# Reading a minibinder's interface with an ASCH domain

The starting design is an 81-residue helical minibinder that lays its first and third helices against an ASCH domain-containing protein. Nothing here was measured: every structure and every change in binding is a model's prediction.

Target: MADKKEERRLVEGKYLMYKNRPLVREGNTICYGDMSEKCILVLEIISYKKVDGHEVPDTILIQIIDSKDPTRIIKQGTKEGLYDAFSMGVVWLDVALRQAD

Starting design: PPSVQQSLSNLVVDIMEGKPSPDWKANVENVKQAIKSGEVSREFVKQVFSWSEEIVDSMKDKKKAAKQKAILKSYLKQILQ

In silico complex, binder last:
């Protein structure tokens, strides 16, 4: 019996913790944030473009939404490129989370 | 030692920032051992790195993206050895 030295358990991987928040991708939708907080970031890939024969995300819809009511959009905009969209979205999320309730 | 989830997270942060953290070797080793023990699947780790690569490939600054991609490829190669 070897229970005192914990064997590592299989990680059930549909998400990654990124800077202490869940990051989940399902198809063209990327969600970032903790549902216990008042809002989360949602990125929606609207279009792809070809780069060297491969499809890469191009136009991204950036949304900060209410965690309790996903139809309530606190802030939205678009950006070209997933990296820039994610970077901007994280800034918006941090600002939104810091606002007084 | 950090959990596999923490090690993966730290490696992804290194890639996104373009800067290996001081403990990157320990994180790589932790993920590698977790694959060998069956704690995490090889396929899941590849998927995480594929997500990271897709993000990096979308960067407008291609010189900077190439540096981040080099870090990504180095980590993945070492993990999968």
């Amino acid at each position: 019996m070897a229970d005192k030295k914990e064997e590592r358990r299989l990680v059930e991987g549909k998400y990654l913790m990124y800077k202490n928040r869940p990051l989940v991708r399902e198809g063209n939708t990327i969600c970032y944030g903790d549902m216990s907080e008042k809002c989360i970031l949602v990125l929606e890939i609207i279009s792809y473009k070809k780069v060297d024969g491969h499809e890469v995300p191009d136009t991204i819809l950036i949304q900060i939404i209410d965690s309790k009511d996903p139809t309530r959009i606190i802030k939205q905009g678009t950006k070209e490129g997933l990296y820039d969209a994610f970077s901007m979205g994280v800034v918006w999320l941090d600002v939104a989370l810091r606002q007084a309730d | 030692p950090p959990s596999v989830q923490q090690s993966l997270s730290n490696l992804v942060v290194d890639i996104m920032e373009g800067k290996p953290s001081p403990d990157w070797k320990a994180n790589v080793e932790n993920v590698k051992q977790a694959i060998k023990s069956g704690e995490v699947s090889r396929e899941f780790v590849k998927q995480v790195f594929s997500w990271s690569e897709e993000i990096v490939d979308s960067m407008k600054d291609k010189k900077k993206a190439a540096k981040q991609k080099a870090i990504l490829k180095s980590y993945l190669k070492q993990i999968l050895q």

Binder helix 1 follows the target's L16 to K19 stretch. Helix 3 reaches across target R25, P57, L82 and Y83, and the loop after it meets target Y83 and D84. Below, residues belong to the binder unless marked as the target's. Each mutant is made from the running best and compared with it.

## The two contact helices and their surroundings

What happens when V12→A shortens a side chain on helix 1? Computed binding goes down. Valine touches both target L16 and Y18, whereas alanine reaches only the tyrosine. M16 picks up target Y83, but that apparently cannot replace the lost hydrophobic contact.

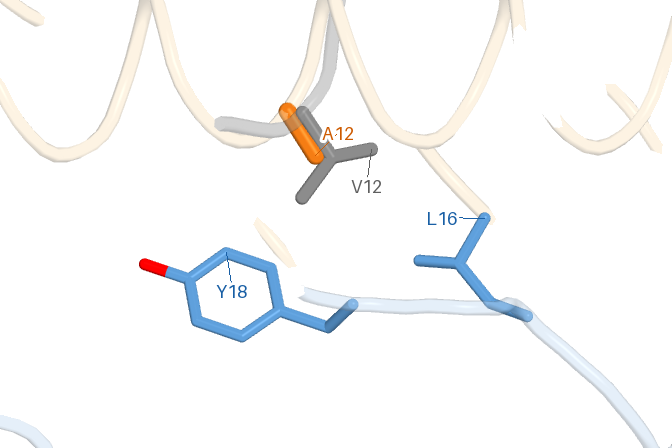
V12→A beside target L16 and Y18, with the old side chain gray, the new one orange and target residues blue. Here and below, any dashes link polar atoms that lie close in one sampled model; the text follows the consensus of the predictions, so the two can differ.

How does N30→W on helix 2 fare together with K60→Y in the loop after helix 3? This mutant ranks far lower, and the model cannot place it reliably. N30 has no lasting target contact, while K60 forms a salt bridge with target D84. Losing that charge pair may matter, though the bulky tryptophan could also be responsible.

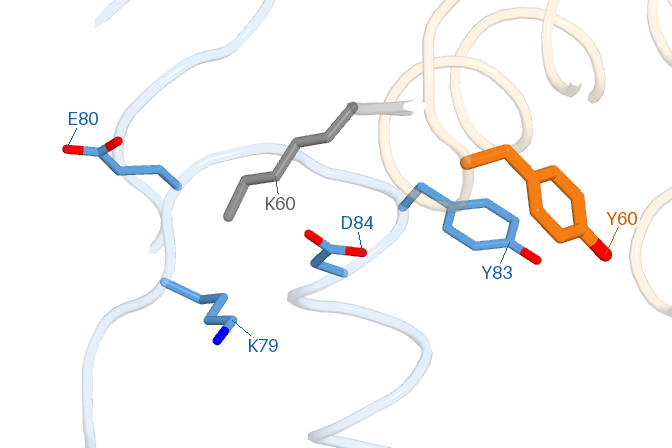
K60→Y, overlaid on the earlier pose, near target K79, E80, Y83 and D84.

What about exchanging aromatic rings on helix 3, with W51→F? Computed binding goes up sharply, and this mutant becomes the running best. Tryptophan rests only against target R25; phenylalanine keeps that contact and adds target L23 and I30. The smaller, wholly nonpolar ring probably settles more snugly against these hydrophobic strand residues.

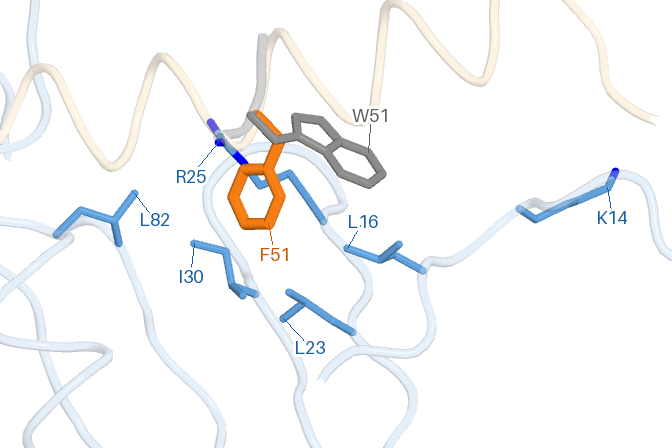
W51→F among target K14, L16, L23, R25, I30 and L82.

## Loops and charged side chains

Does E39→M, in a loop, make a difference? The ranking stays about level, so the edit is not kept. Neither glutamate nor methionine makes sustained contact with the target, which fits the indifference.

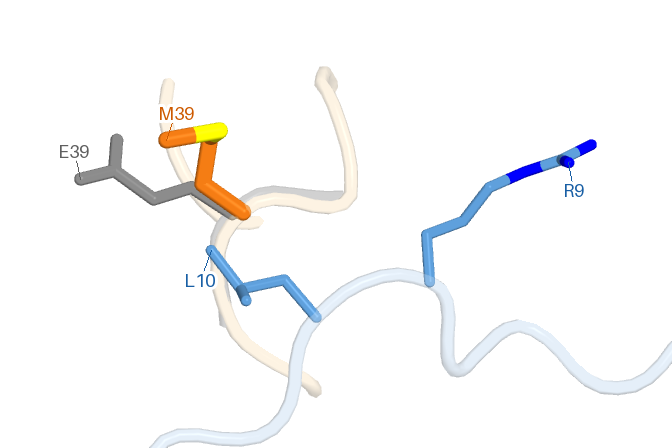
E39→M with target R9 and L10.

Where does E17→P on helix 1, paired with the loop edit E39→D, leave the design? It comes out far behind in the prediction, with no dependable binding position. E17 forms a salt bridge with target K19, and proline both removes the charge and tends to break helices. That makes it the likelier cause, although this pair cannot separate the edits.

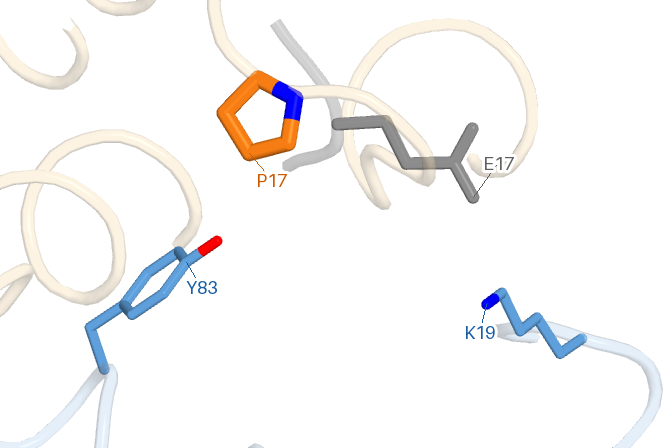
E17→P, overlaid on the earlier pose, near target K19 and Y83.

What follows from V13→Q on helix 1 plus M59→L in the loop after helix 3? The mutant ranks lower. Glutamine keeps valine's contact with target K19 but loses target Y18, and the E17 salt bridge disappears. Leucine touches target Y83 as methionine does, while D57 gains target V56 and K64 hydrogen-bonds to target Y83. The helix 1 losses may outweigh these gains, but neither edit is tested alone.

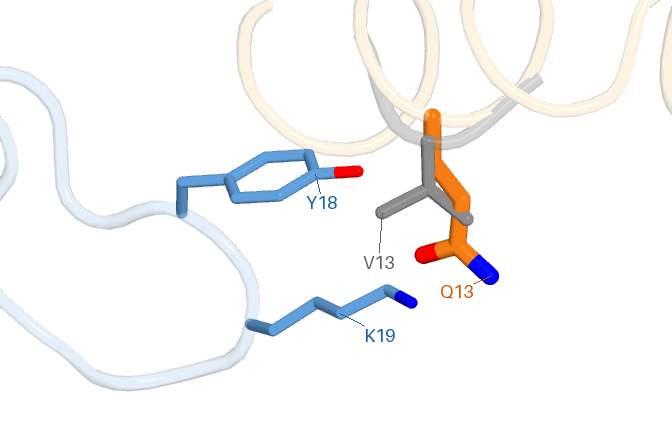
V13→Q beside target Y18 and K19.

What does reversing a charge on helix 3, with E54→K, do? Computed binding drops steeply, and the complex has no trustworthy arrangement. Glutamate pairs with target R25 and lies against target P57. Lysine would bring a positive charge toward that arginine, presumably turning attraction into repulsion.

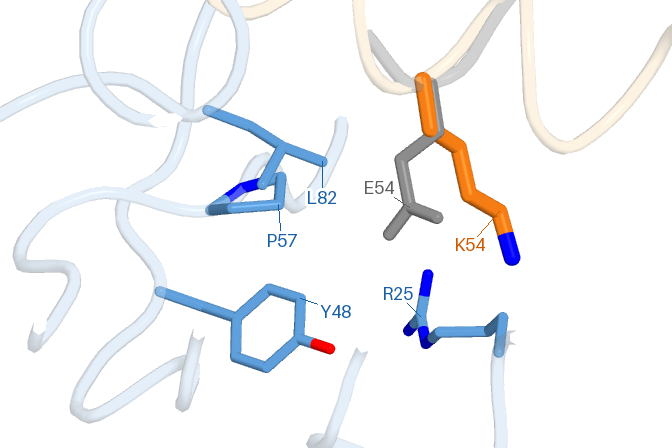
E54→K, overlaid on the earlier pose, near target R25, Y48, P57 and L82.

How does E17→P behave by itself? It ranks far lower, even with E39 intact. The salt bridge to target K19 goes, V12 loses target L16 and Y18, and Q5 loses its hydrogen bond to the backbone of target Y15. Losses this widespread suggest that proline disturbs how the whole helix sits.

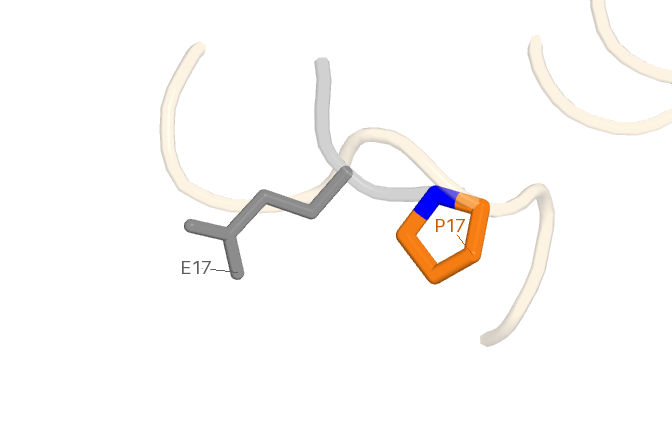
E17→P, with the old binder overlaid on the new pose and no target residue close enough to draw.

## The hydrophobic face of helix 1

What if M16→Y puts a ring on this face? Computed binding goes down a long way. In the running best, methionine lies against target Y18 and Y83. Tyrosine keeps the target Y83 contacts, touches target F86 and hydrogen-bonds to target S87, but gives up target Y18. A flexible chain may fit between the target's rings better than a rigid one.

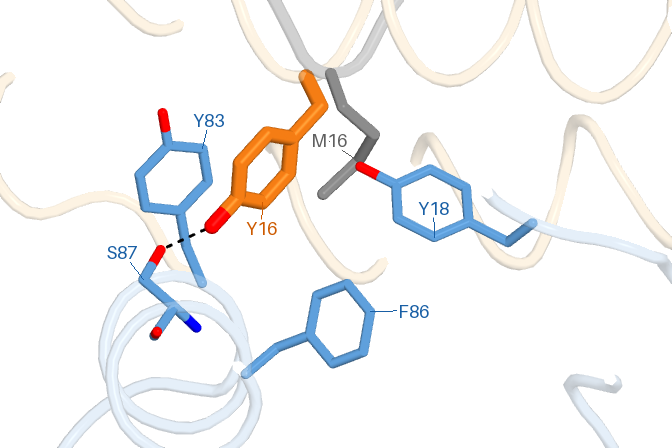
M16→Y among target Y18, Y83, F86 and S87.

How does V12→A fare with F51 in place? The prediction puts it far behind. Alanine again loses target L16, and Q5, E54 and I55 lose contacts with target Y15, P57 and L82 respectively. S9 gains contacts with target M17 and K19, seemingly too little to compensate.

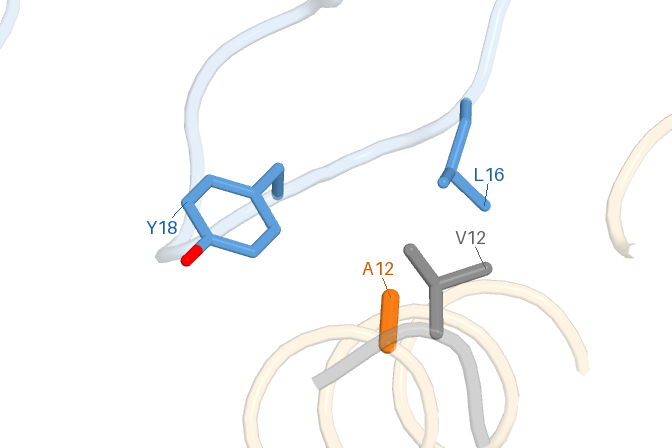
V12→A beside target L16 and Y18.

And Q5→A combined with M16→L, both on helix 1? Together they rank much lower. Alanine loses glutamine's hydrogen bond to the target Y15 backbone and its contact with target M17. Leucine keeps target Y18 and the backbone hydrogen bond to target Y83, but no longer nestles against that ring. Either edit could account for the decline.

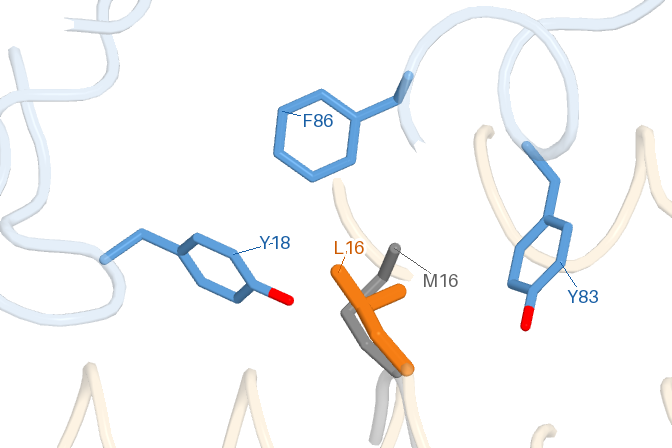
M16→L among target Y18, Y83 and F86.

## The periphery and the early turns of helix 1

What comes of V40→I in a loop together with Q68→R on helix 4? The mutant comes out ahead in the prediction, and both edits join the running best. Position 40 has no persistent target contact either way, and position 68 only grazes target Y83 before and after. The contacts do not explain the gain or single out either edit.

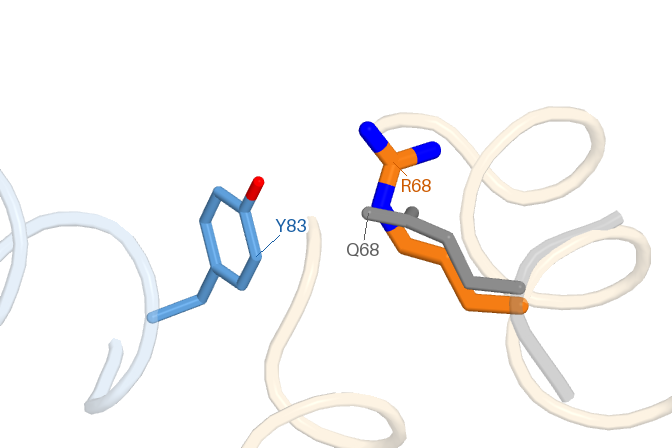
Q68→R near target Y83.

How does helix 1 respond to two larger side chains, S9→W and V13→M? Computed binding falls heavily, and the binder's placement becomes uncertain. S9 hydrogen-bonds to the backbone of target M17, and V13 sits against target Y18 and K19. Extra bulk may crowd this close approach, though each edit's share is unknown.

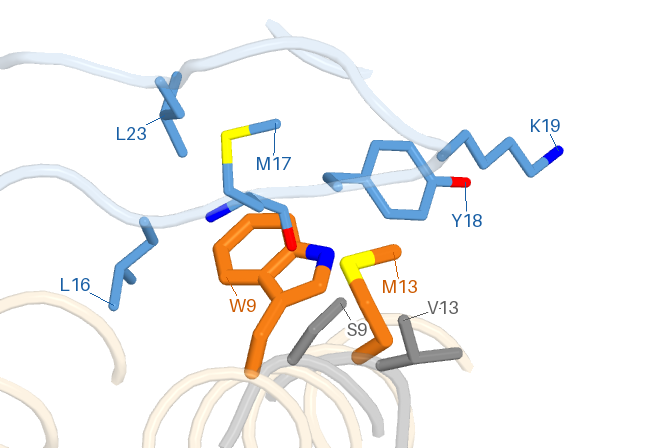
S9→W and V13→M near target L16, M17, Y18, K19 and L23.

What does V12→A do now that I40 and R68 are present? It ranks far lower. This time the binder shifts, and alanine keeps target L16 while losing target Y18; L8, V13 and M16 also lose contacts. In each background, alanine seems too short to span both target residues.

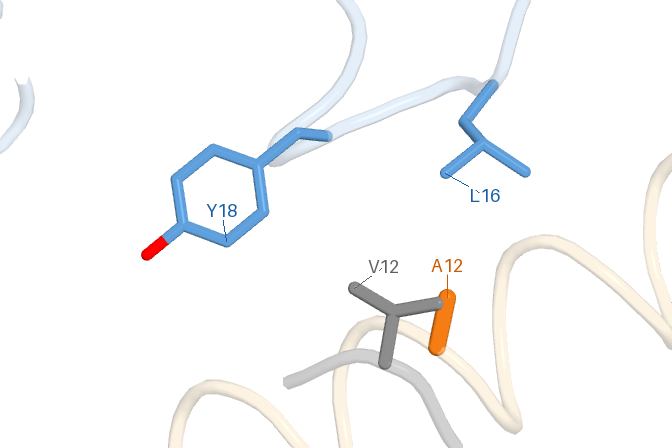
V12→A with target L16 and Y18.

What is the effect of Q5→F, near the start of helix 1? The mutant lands far behind in the prediction. In this running best, glutamine hydrogen-bonds to the backbone of target M17. Phenylalanine's ring cannot do so and finds no stable contact, while L8 loses target L16. A polar side chain appears better suited here.

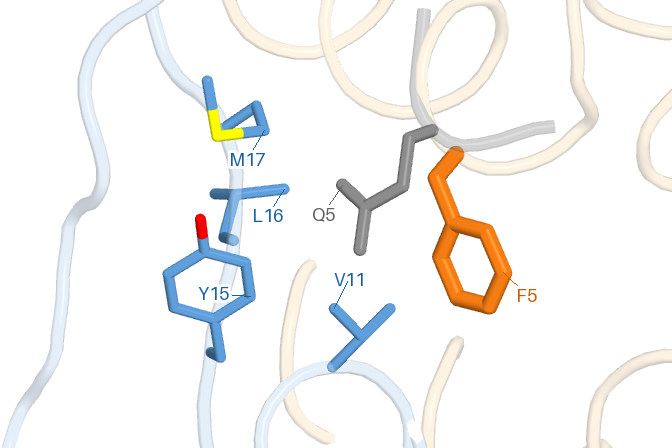
Q5→F near target V11, Y15, L16 and M17.

## The serines of helices 3 and 1

What happens when S58→M lengthens a side chain at the end of helix 3? Computed binding goes down sharply, leaving no reliable docking arrangement. Serine tucks against target G81 and L82 and hydrogen-bonds to the backbone of target L82 and Y83. Methionine lacks the hydroxyl and is probably too large for the space.

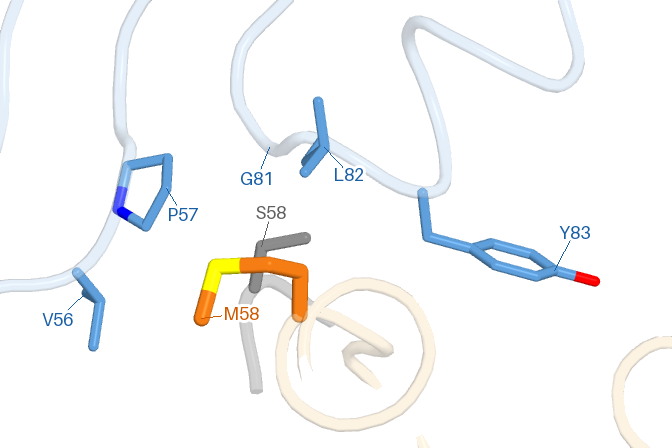
S58→M near target V56, P57, G81, L82 and Y83.

How about S52→L, earlier in the same helix? It ranks higher and becomes the running best. Neither serine nor leucine holds a target contact, but M16 now lies against target Y83 and F86. Leucine may act indirectly, stabilizing the helix or adjusting the binder's internal packing.

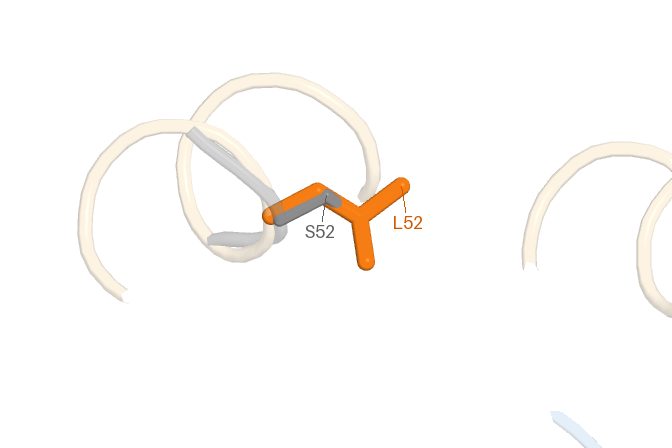
S52→L, with no target residue close enough to draw.

What does S9→W do alone on helix 1? It comes out far behind in the prediction. Tryptophan touches target L16 and M17 but forfeits serine's hydrogen bond to the target backbone. L8 loses target L16, and distant K60 trades its hydrogen bond to target E80 and salt bridge with target D84 for simple contact with the former. The large ring may lever the binder out of position.

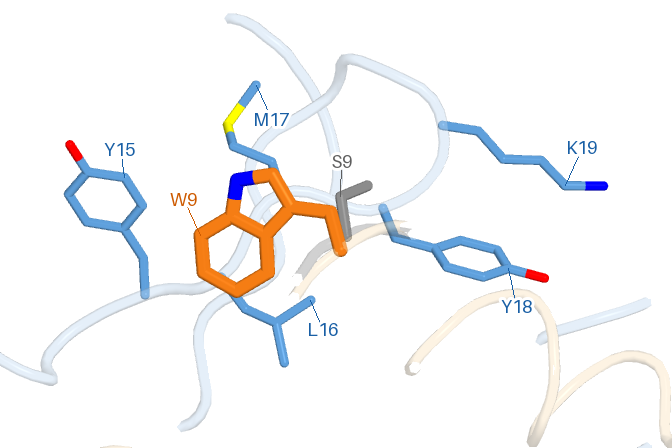
S9→W near target Y15, L16, M17, Y18 and K19.

## The whole interface

The best design overall carries V40→I, W51→F, S52→L and Q68→R. It ranks far above the start, with a confidently predicted interface.

Final design: PPSVQQSLSNLVVDIMEGKPSPDWKANVENVKQAIKSGEISREFVKQVFSFLEEIVDSMKDKKKAAKRKAILKSYLKQILQ

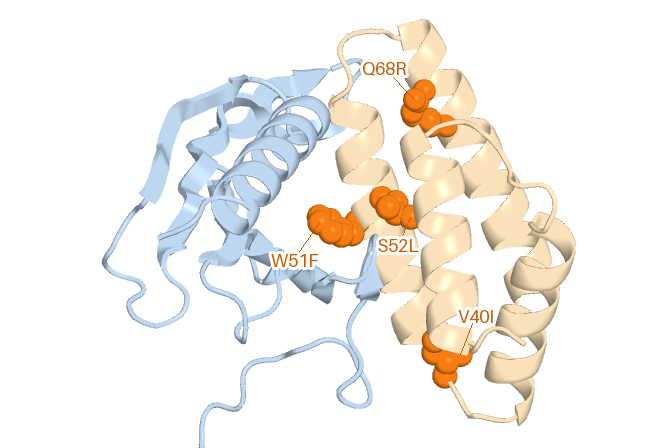
The final complex, with the target pale blue, the binder pale orange and side chains that differ from the start as orange spheres.

The predictions favor hydrophobic side chains of matched size: V12 spanning target L16 and Y18, V13 beside target Y18 and K19, flexible M16 among the target's aromatic rings, and F51 against target L23, R25 and I30. Away from direct contact, they favor L52, and I40 with R68 as a pair.

They also favor small hydrogen-bonding serines at 9 and 58, where the binder meets the target's backbone, and complementary charges: E17 for target K19, E54 for target R25 and probably K60 for target D84. Glutamine is preferred at 5, although it holds no steady contact in the final model. The edits to avoid, on these predictions, are bulk at either of those serines, alanine at 12, rings at 5 or 16, proline at 17 and a positive charge at 54.